The starting design is a nanobody that sits against a helical stretch of its target, an ABM domain-containing protein from Pseudomonas furukawaii, using all three CDR loops and part of its framework. The structures and every effect on binding described here come from a prediction model, not from the bench.

Target sequence: MARFRVRAEYLEELLLLLAELAERSRQEPGCLEYGYYQSVDDPLAFSSFESWRTPADEVAHWQATHVRQALVRVAPMLHAAPEIVRAARIA

Starting nanobody: QVQLQESGGGLVQPGGSLRLSCAASGSLSSSTAMGWYRQAPGKQRELVAAITSGGRTNYADSVKGRFTISRDNAKNTVYLQMNSLKPEDTAVYYCTASDLDAGQSYWGQGTQVTVSS

In silico complex, binder last:
Amino acid sequence: MARFRVRAEYLEELLLLLAELAERSRQEPGCLEYGYYQSVDDPLAFSSFESWRTPADEVAHWQATHVRQALVRVAPMLHAAPEIVRAARIA
Amino acid sequence: QVQLQESGGGLVQPGGSLRLSCAASGSLSSSTAMGWYRQAPGKQRELVAAITSGGRTNYADSVKGRFTISRDNAKNTVYLQMNSLKPEDTAVYYCTASDLDAGQSYWGQGTQVTVSS
């Protein structure tokens, strides 16, 4: 999971970028779920939810060209680096 | 270099319909989302509808059930079918594309839609 906040002037560019990034990420081997969510309380705040079959599949995701290219574009759009949380399912 | 060109805007009475088209000149990758934004006078630009390369759609709440986005990948064209138009839909409508592989976003020049009796 990632949490991040976009600068207001980039919100419109970010929305389509995230939609397509999610589309491509769902096509990756081992991707079980992948989505971006906009906060109902703060329209500039976003979270990702991702589920991967194995840790190796998640590592491959972060190394994928489409992810690396998207991160380069997104970095100047954010107020700060995303907060990343990695968790295993227990229920 | 990609250019987006909107067409289909105009003046229509409340309850009427319009179909917007947006054609891309140049090459878009297969990893391109396309969509429509609108800006009414004195308001911020807002997302109206988006469609991913895989056909997944998203709509603003204010247009759900009335507008339909679609795309023709062979023609690099996105469409917005606008039904049951209301005066509050009056705006300049902008076509946009986000090409993930090229790392580029593109915007059209806009087309005016006016809903008035």

Residues are numbered sequentially along each chain, without an antibody scheme. The nanobody's framework residues Y37, R45 and W107 gather around the target's E12, while A33, Y37, T96 and S98 cover the target's L16. Further along, CDR1 and CDR2 hydrogen-bond to the target's E20, E23 and R24. CDR3 lays L100 against the target's L21, pairs D101 with its R24, and reaches R73 on another helix.

The first variant makes two substitutions in CDR3, S98Y and Q104E. The serine packs on the target's L16, and the glutamine only grazes its R73. Predicted binding is stronger, so both are carried forward. Y98 spreads across the target's E13, L16 and L17, whereas E104 finds no steady partner and the nanobody's S105 loses its hydrogen bond to R73. An aromatic ring covering exposed leucines is the likelier source of the gain, though the substitutions are not tested apart.

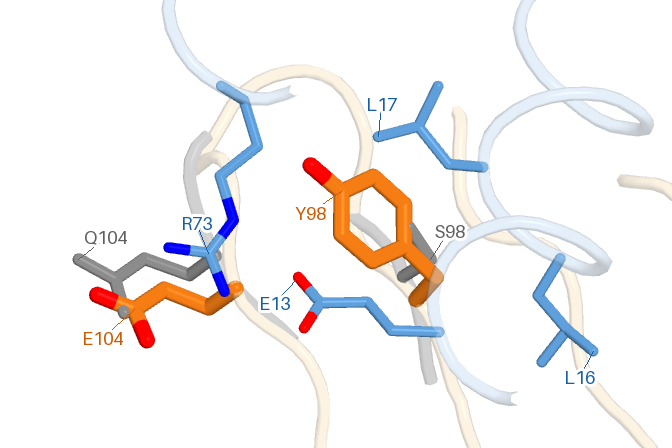
S98Y and Q104E beside the target's E13, L16, L17 and R73, with old side chains gray, new ones orange and target residues blue. These views use one predicted model apiece and draw its polar contacts as dashes; the text goes by what most predictions agree on, which may be fewer bonds.

Next come A50G and G54M in CDR2, where the old residues brush the target's L16 and E23 respectively. Together they yield a binder predicted to be about equivalent to the best design so far, which stays in place. M54 packs on E23 and hydrogen-bonds to it through the backbone, while G50 remains marginal. Contacts come and go elsewhere, including the loss of Y98's packing on the target's E13, and the changes may simply cancel.

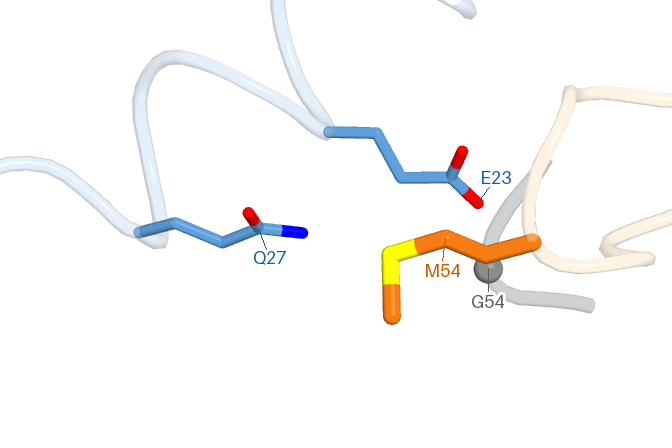
G54M with the target's E23 and Q27.

A33R in CDR1 is then combined with A50M and S53H in CDR2. A33 packs on the target's L16, A50 lies at its fringe, and S53 hydrogen-bonds to the target's E20 through both backbone and side chain. Should these be made, recognition is expected to deteriorate sharply, and the model no longer places the nanobody with confidence. Arginine may be too large and polar against L16, and histidine may disrupt the bonds to E20, but neither can be singled out.

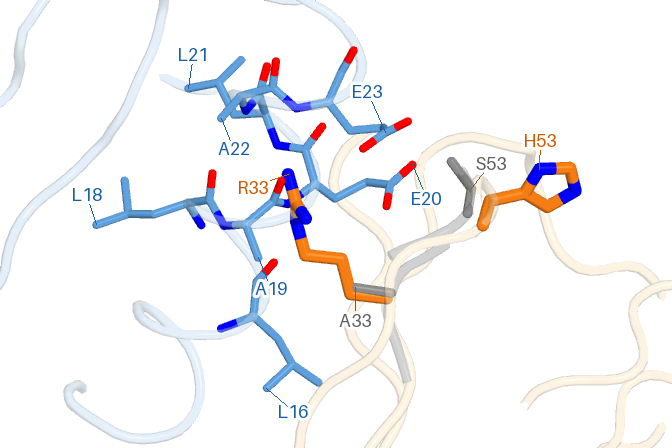
A33R and S53H overlaid on the earlier pose, with the target's L16 and L18 through E23.

The following variant pairs G54H with S105R, replacing a CDR2 glycine that skims the target's E23 and a CDR3 serine resting on its E13. Its modelled binding falls far below the best design so far. H54 packs on E23 and hydrogen-bonds to the target's Q27, and R105 forms a salt bridge with E13. However, R105 also approaches the target's positively charged R73, the nanobody's R45 lets go of E12, and Y98 slips off E13. The new interactions seem to cost more than they bring.

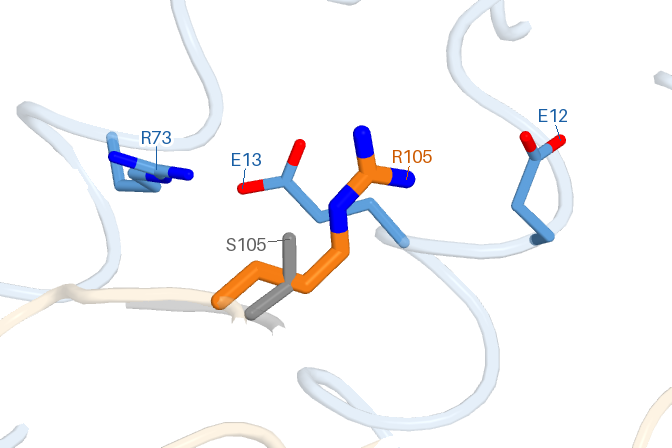
S105R with the target's E12, E13 and R73.

T52I, S53H and R56H rework CDR2. T52 packs on the target's A19 and E23 and hydrogen-bonds to the latter, S53 holds its E20, and R56 forms a salt bridge with E23 while lying against R26. Binding after these substitutions is predicted to be much weaker, with no reliable pose. Both hydroxyls and the arginine's charge disappear at once, which plausibly leaves the target's glutamates without suitable partners.

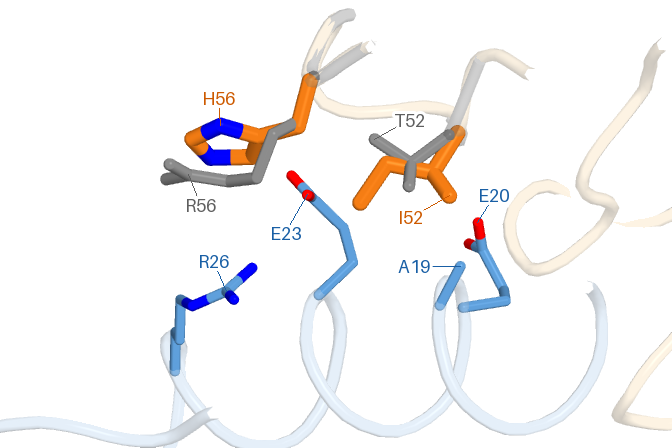
T52I and R56H superposed on the earlier pose, beside the target's A19, E20, E23 and R26.

G54H is now tried with L100R. The glycine lies at the edge of the target's E23, and the CDR3 leucine packs on its E20, L21 and R24. The pair yields a far looser binder in the prediction, and its position is uncertain. Arginine would bring charge against L21 and close to R24, a poor exchange for leucine. Yet G54H also appeared in an earlier variant that fared badly, so it may share the blame.

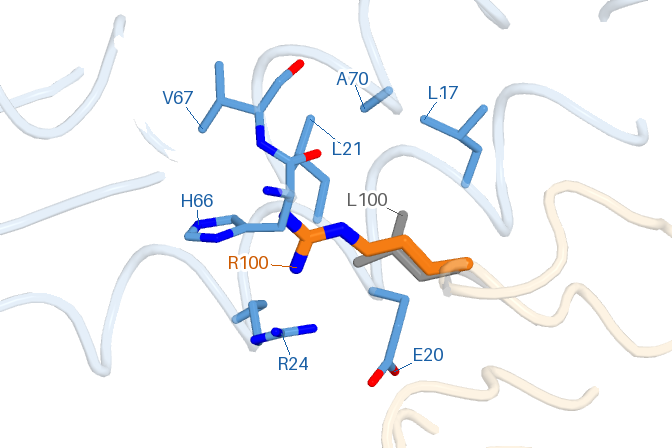
L100R overlaid on the earlier pose, among the target's L17, E20, L21, R24, H66, V67 and A70.

Another variant combines N58R in CDR2 with A102K and G103L in CDR3. N58 and A102 have no steady contact, and G103 only brushes the target's R73. With these made, recognition is expected to improve, and all three join the best design so far. R58 hydrogen-bonds to Q38 on a target strand, L103 packs on the target's Q69 and R73, and K102 stays unengaged. Y98 gains a hydrogen bond to the target's E13 and L100 reaches its L17, although some framework contacts with E12 and L15 fade. Longer side chains probably help by extending the interface at its edges.

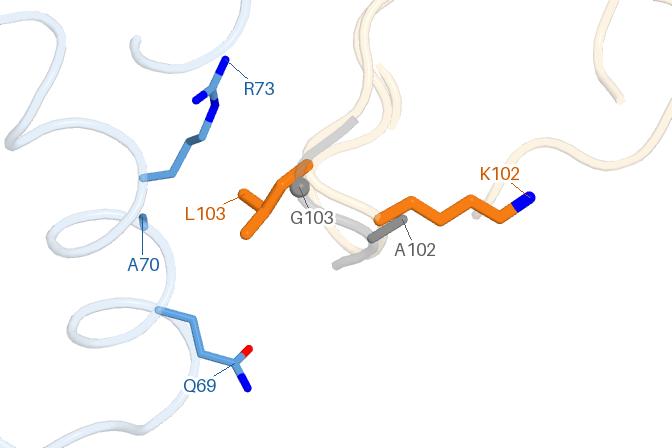
G103L and A102K with the target's Q69, A70 and R73.

G54N and Y98L come next. The glycine's backbone now hydrogen-bonds to the target's E23, and the tyrosine covers its E13, L16 and L17 while hydrogen-bonding to E13. This variant's computed binding badly underperforms the best design so far, and no dependable pose emerges. Leucine keeps the hydrophobic character but lacks tyrosine's reach and hydroxyl, which could matter, though the asparagine may also contribute.

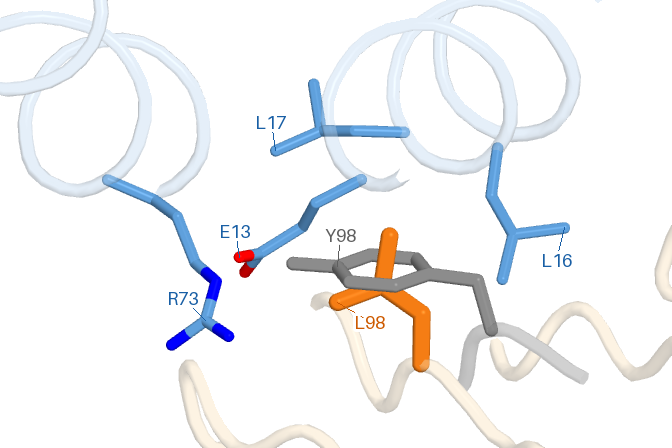
Y98L with the target's E13, L16, L17 and R73.

A33G and R56S each shorten a side chain: the alanine on the target's L16, and the arginine that pairs with its E23 and packs on R26. Predicted binding is weaker. G33 makes a backbone hydrogen bond to the target's E20 but no longer packs on L16, and S56 hardly reaches E23. The added bond apparently cannot repay the lost packing and salt bridge.

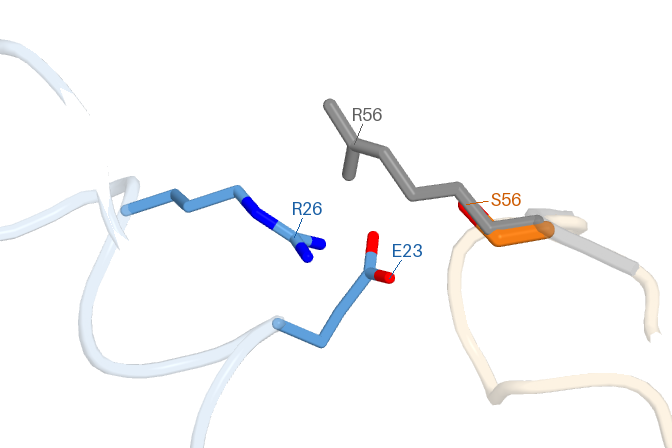
R56S with the target's E23 and R26.

In the next variant, S31G in CDR1 accompanies R56F and R58K. S31 lightly touches the target's E20 and R24, R56 pairs with its E23, and R58 hydrogen-bonds to its Q38. The model makes this a much looser binder. G31 is as peripheral as the serine, but F56 and K58 now only graze E23 and Q38. The loss of both arginines' polar interactions is the likely cause, and keeping a positive charge at 58 does not preserve its bond.

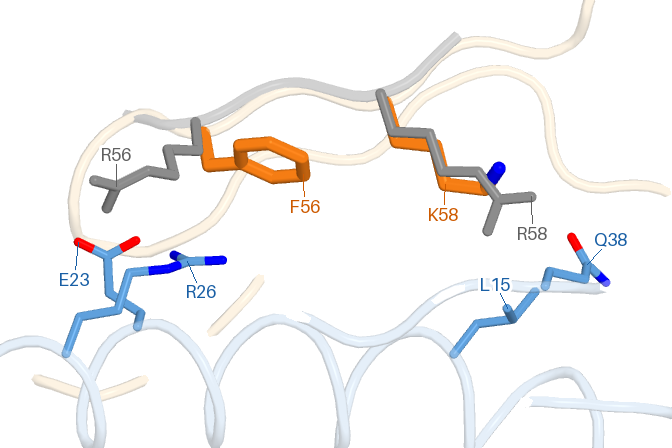
R56F and R58K with the target's L15, E23, R26 and Q38.

T32I, S53I and G54L place hydrophobic side chains in CDR1 and CDR2. T32 just touches the target's E20, S53 hydrogen-bonds to it, and the backbone of G54 bonds to the target's E23. Recognition is predicted to deteriorate greatly, and the model cannot settle on a pose. Crowding carboxylates with nonpolar groups, while removing the serine hydroxyl, would be expected to carry a desolvation penalty.

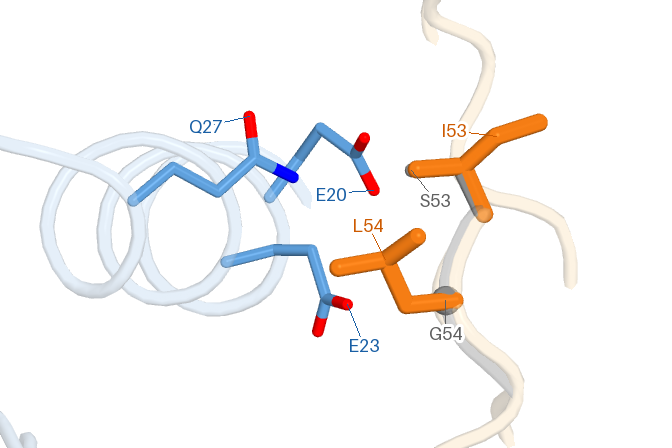
S53I and G54L superposed on the earlier pose, beside the target's E20, E23 and Q27.

S53R and R56E alter the charges of CDR2, replacing the serine bonded to the target's E20 and the arginine between its E23 and R26. The variant's predicted binding lags far behind the best design so far. R53 keeps the backbone bond to E20 but loses the side-chain one. E56 gains a salt bridge to R26, at the price of sitting beside the like-charged E23. This suggests that satisfying the target's glutamates matters more than pairing with R26.

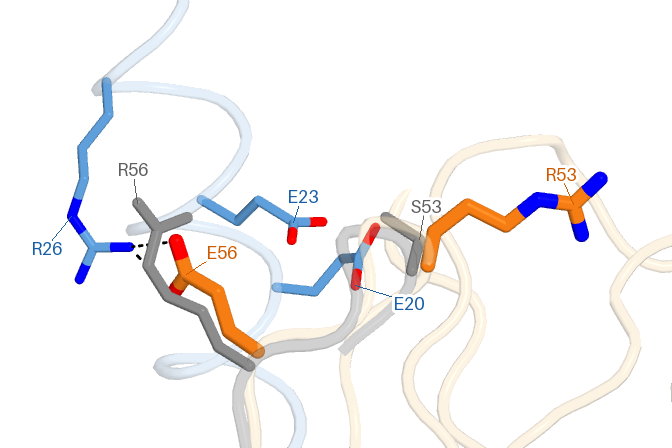
R56E and S53R with the target's E20, E23 and R26.

A50Y and G54A enlarge two CDR2 residues, the alanine at the fringe of the target's L16 and the glycine whose backbone bonds to its E23. Binding is predicted to be stronger, and both are kept. Y50 packs on the target's L16 and A19, and A54 packs on E23 in place of the backbone bond. The nanobody's R56 and S105 add packing, while T96 leaves L16 and Y98 loses its hydrogen bond. The ring probably fills space over a hydrophobic patch that alanine left open, although the methyl at 54 may help too.

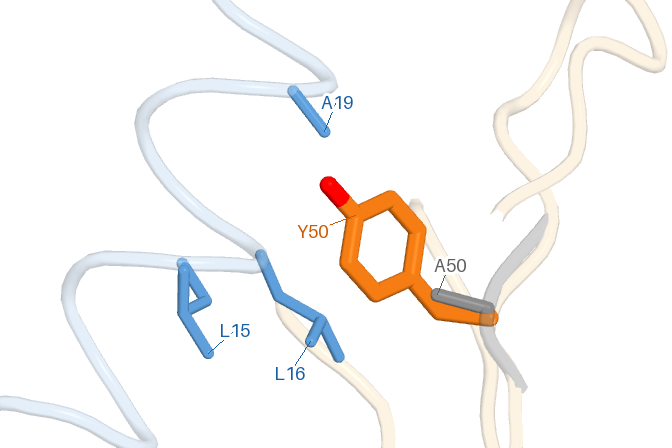
A50Y with the target's L15, L16 and A19.

Y98E and L100Y return to CDR3, where Y98 covers the target's E13, L16 and L17, and L100 packs on its L17, E20 and L21. They yield a far looser binder by prediction, with no trustworthy placement. Glutamate would put a negative charge over leucines and next to E13, and tyrosine may not fit the space that leucine occupied. Either could explain the result.

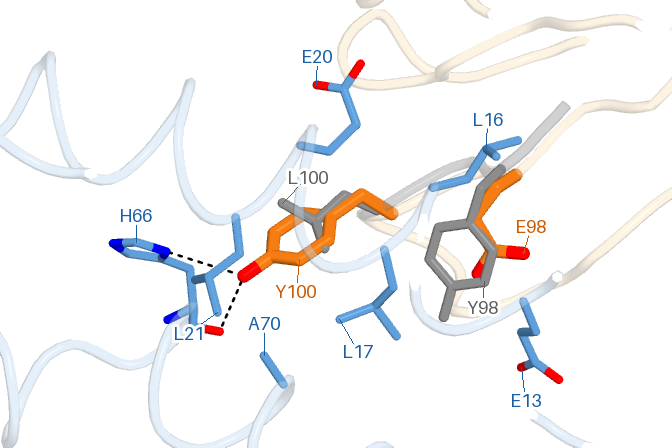
L100Y and Y98E overlaid on the earlier pose, with the target's E13, L16, L17, E20, L21, H66 and A70.

S30T and S31F change CDR1. S30 skims the target's E20, while S31 now packs on it and hydrogen-bonds to the target's R24. Recognition is expected to continue essentially unaltered, and the pair is not adopted. T30 stays marginal, and F31 packs on the target's E20, R24 and Q27 without the hydrogen bond. This looks like an even trade of a polar contact for broader packing.

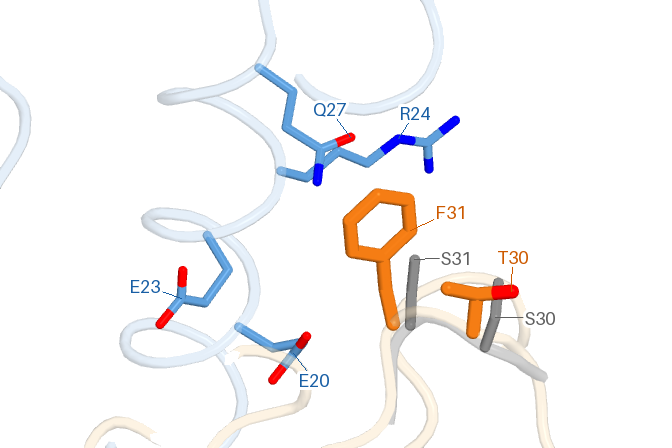
S31F and S30T with the target's E20, E23, R24 and Q27.

A54G and R58N restore two starting residues, alongside K102S. A54 packs on the target's E23, R58 bonds to its Q38, and K102 has no steady partner. Modelled binding underperforms the best design so far. G54 scarcely touches E23, N58 and S102 make no lasting contact, and the nanobody's S105 comes off the target's E13. That supports a contribution from A54, R58 or both, without separating them.

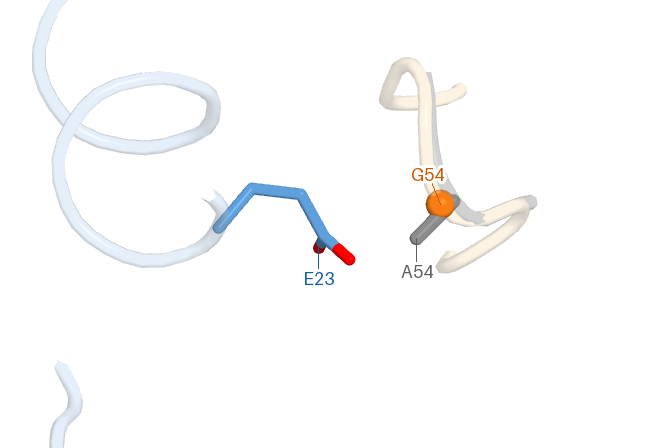
A54G beside the target's E23.

The best design overall carries A50Y, G54A, N58R, S98Y, A102K, G103L and Q104E. It is predicted to bind far better than the start, with a confidently modelled interface.

Final nanobody: QVQLQESGGGLVQPGGSLRLSCAASGSLSSSTAMGWYRQAPGKQRELVAYITSAGRTRYADSVKGRFTISRDNAKNTVYLQMNSLKPEDTAVYYCTAYDLDKLESYWGQGTQVTVSS

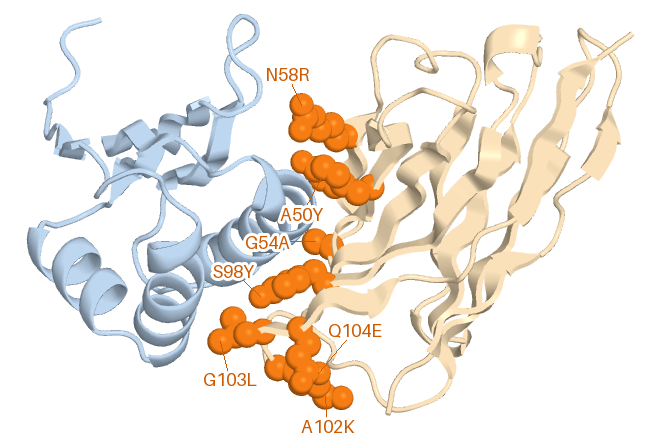
The final complex, with the target pale blue, the nanobody pale orange and side chains that differ from the start as orange spheres.

The predictions favor a binder that covers the target's L16, L17, A19 and L21 with aromatic and aliphatic side chains, here Y50, Y98, L100 and the small A33. The surrounding charges want matched partners: the hydroxyls of S53 and T52 for the target's E20 and E23, R56 for E23, R45 for E12, and D101 for R24. At the edges, the favored design reaches the target's Q38 with R58 and its Q69 and R73 with L103. Alanine suits binder position 54, although methionine appears tolerable, and position 31 accepts serine or phenylalanine.

Because substitutions always came in groups, the warnings are inferences. The predictions argue against putting charges over the leucine patch, crowding the glutamates with large nonpolar groups, replacing the binder's S53 or R56, or gaining a salt bridge that also brings like charges together.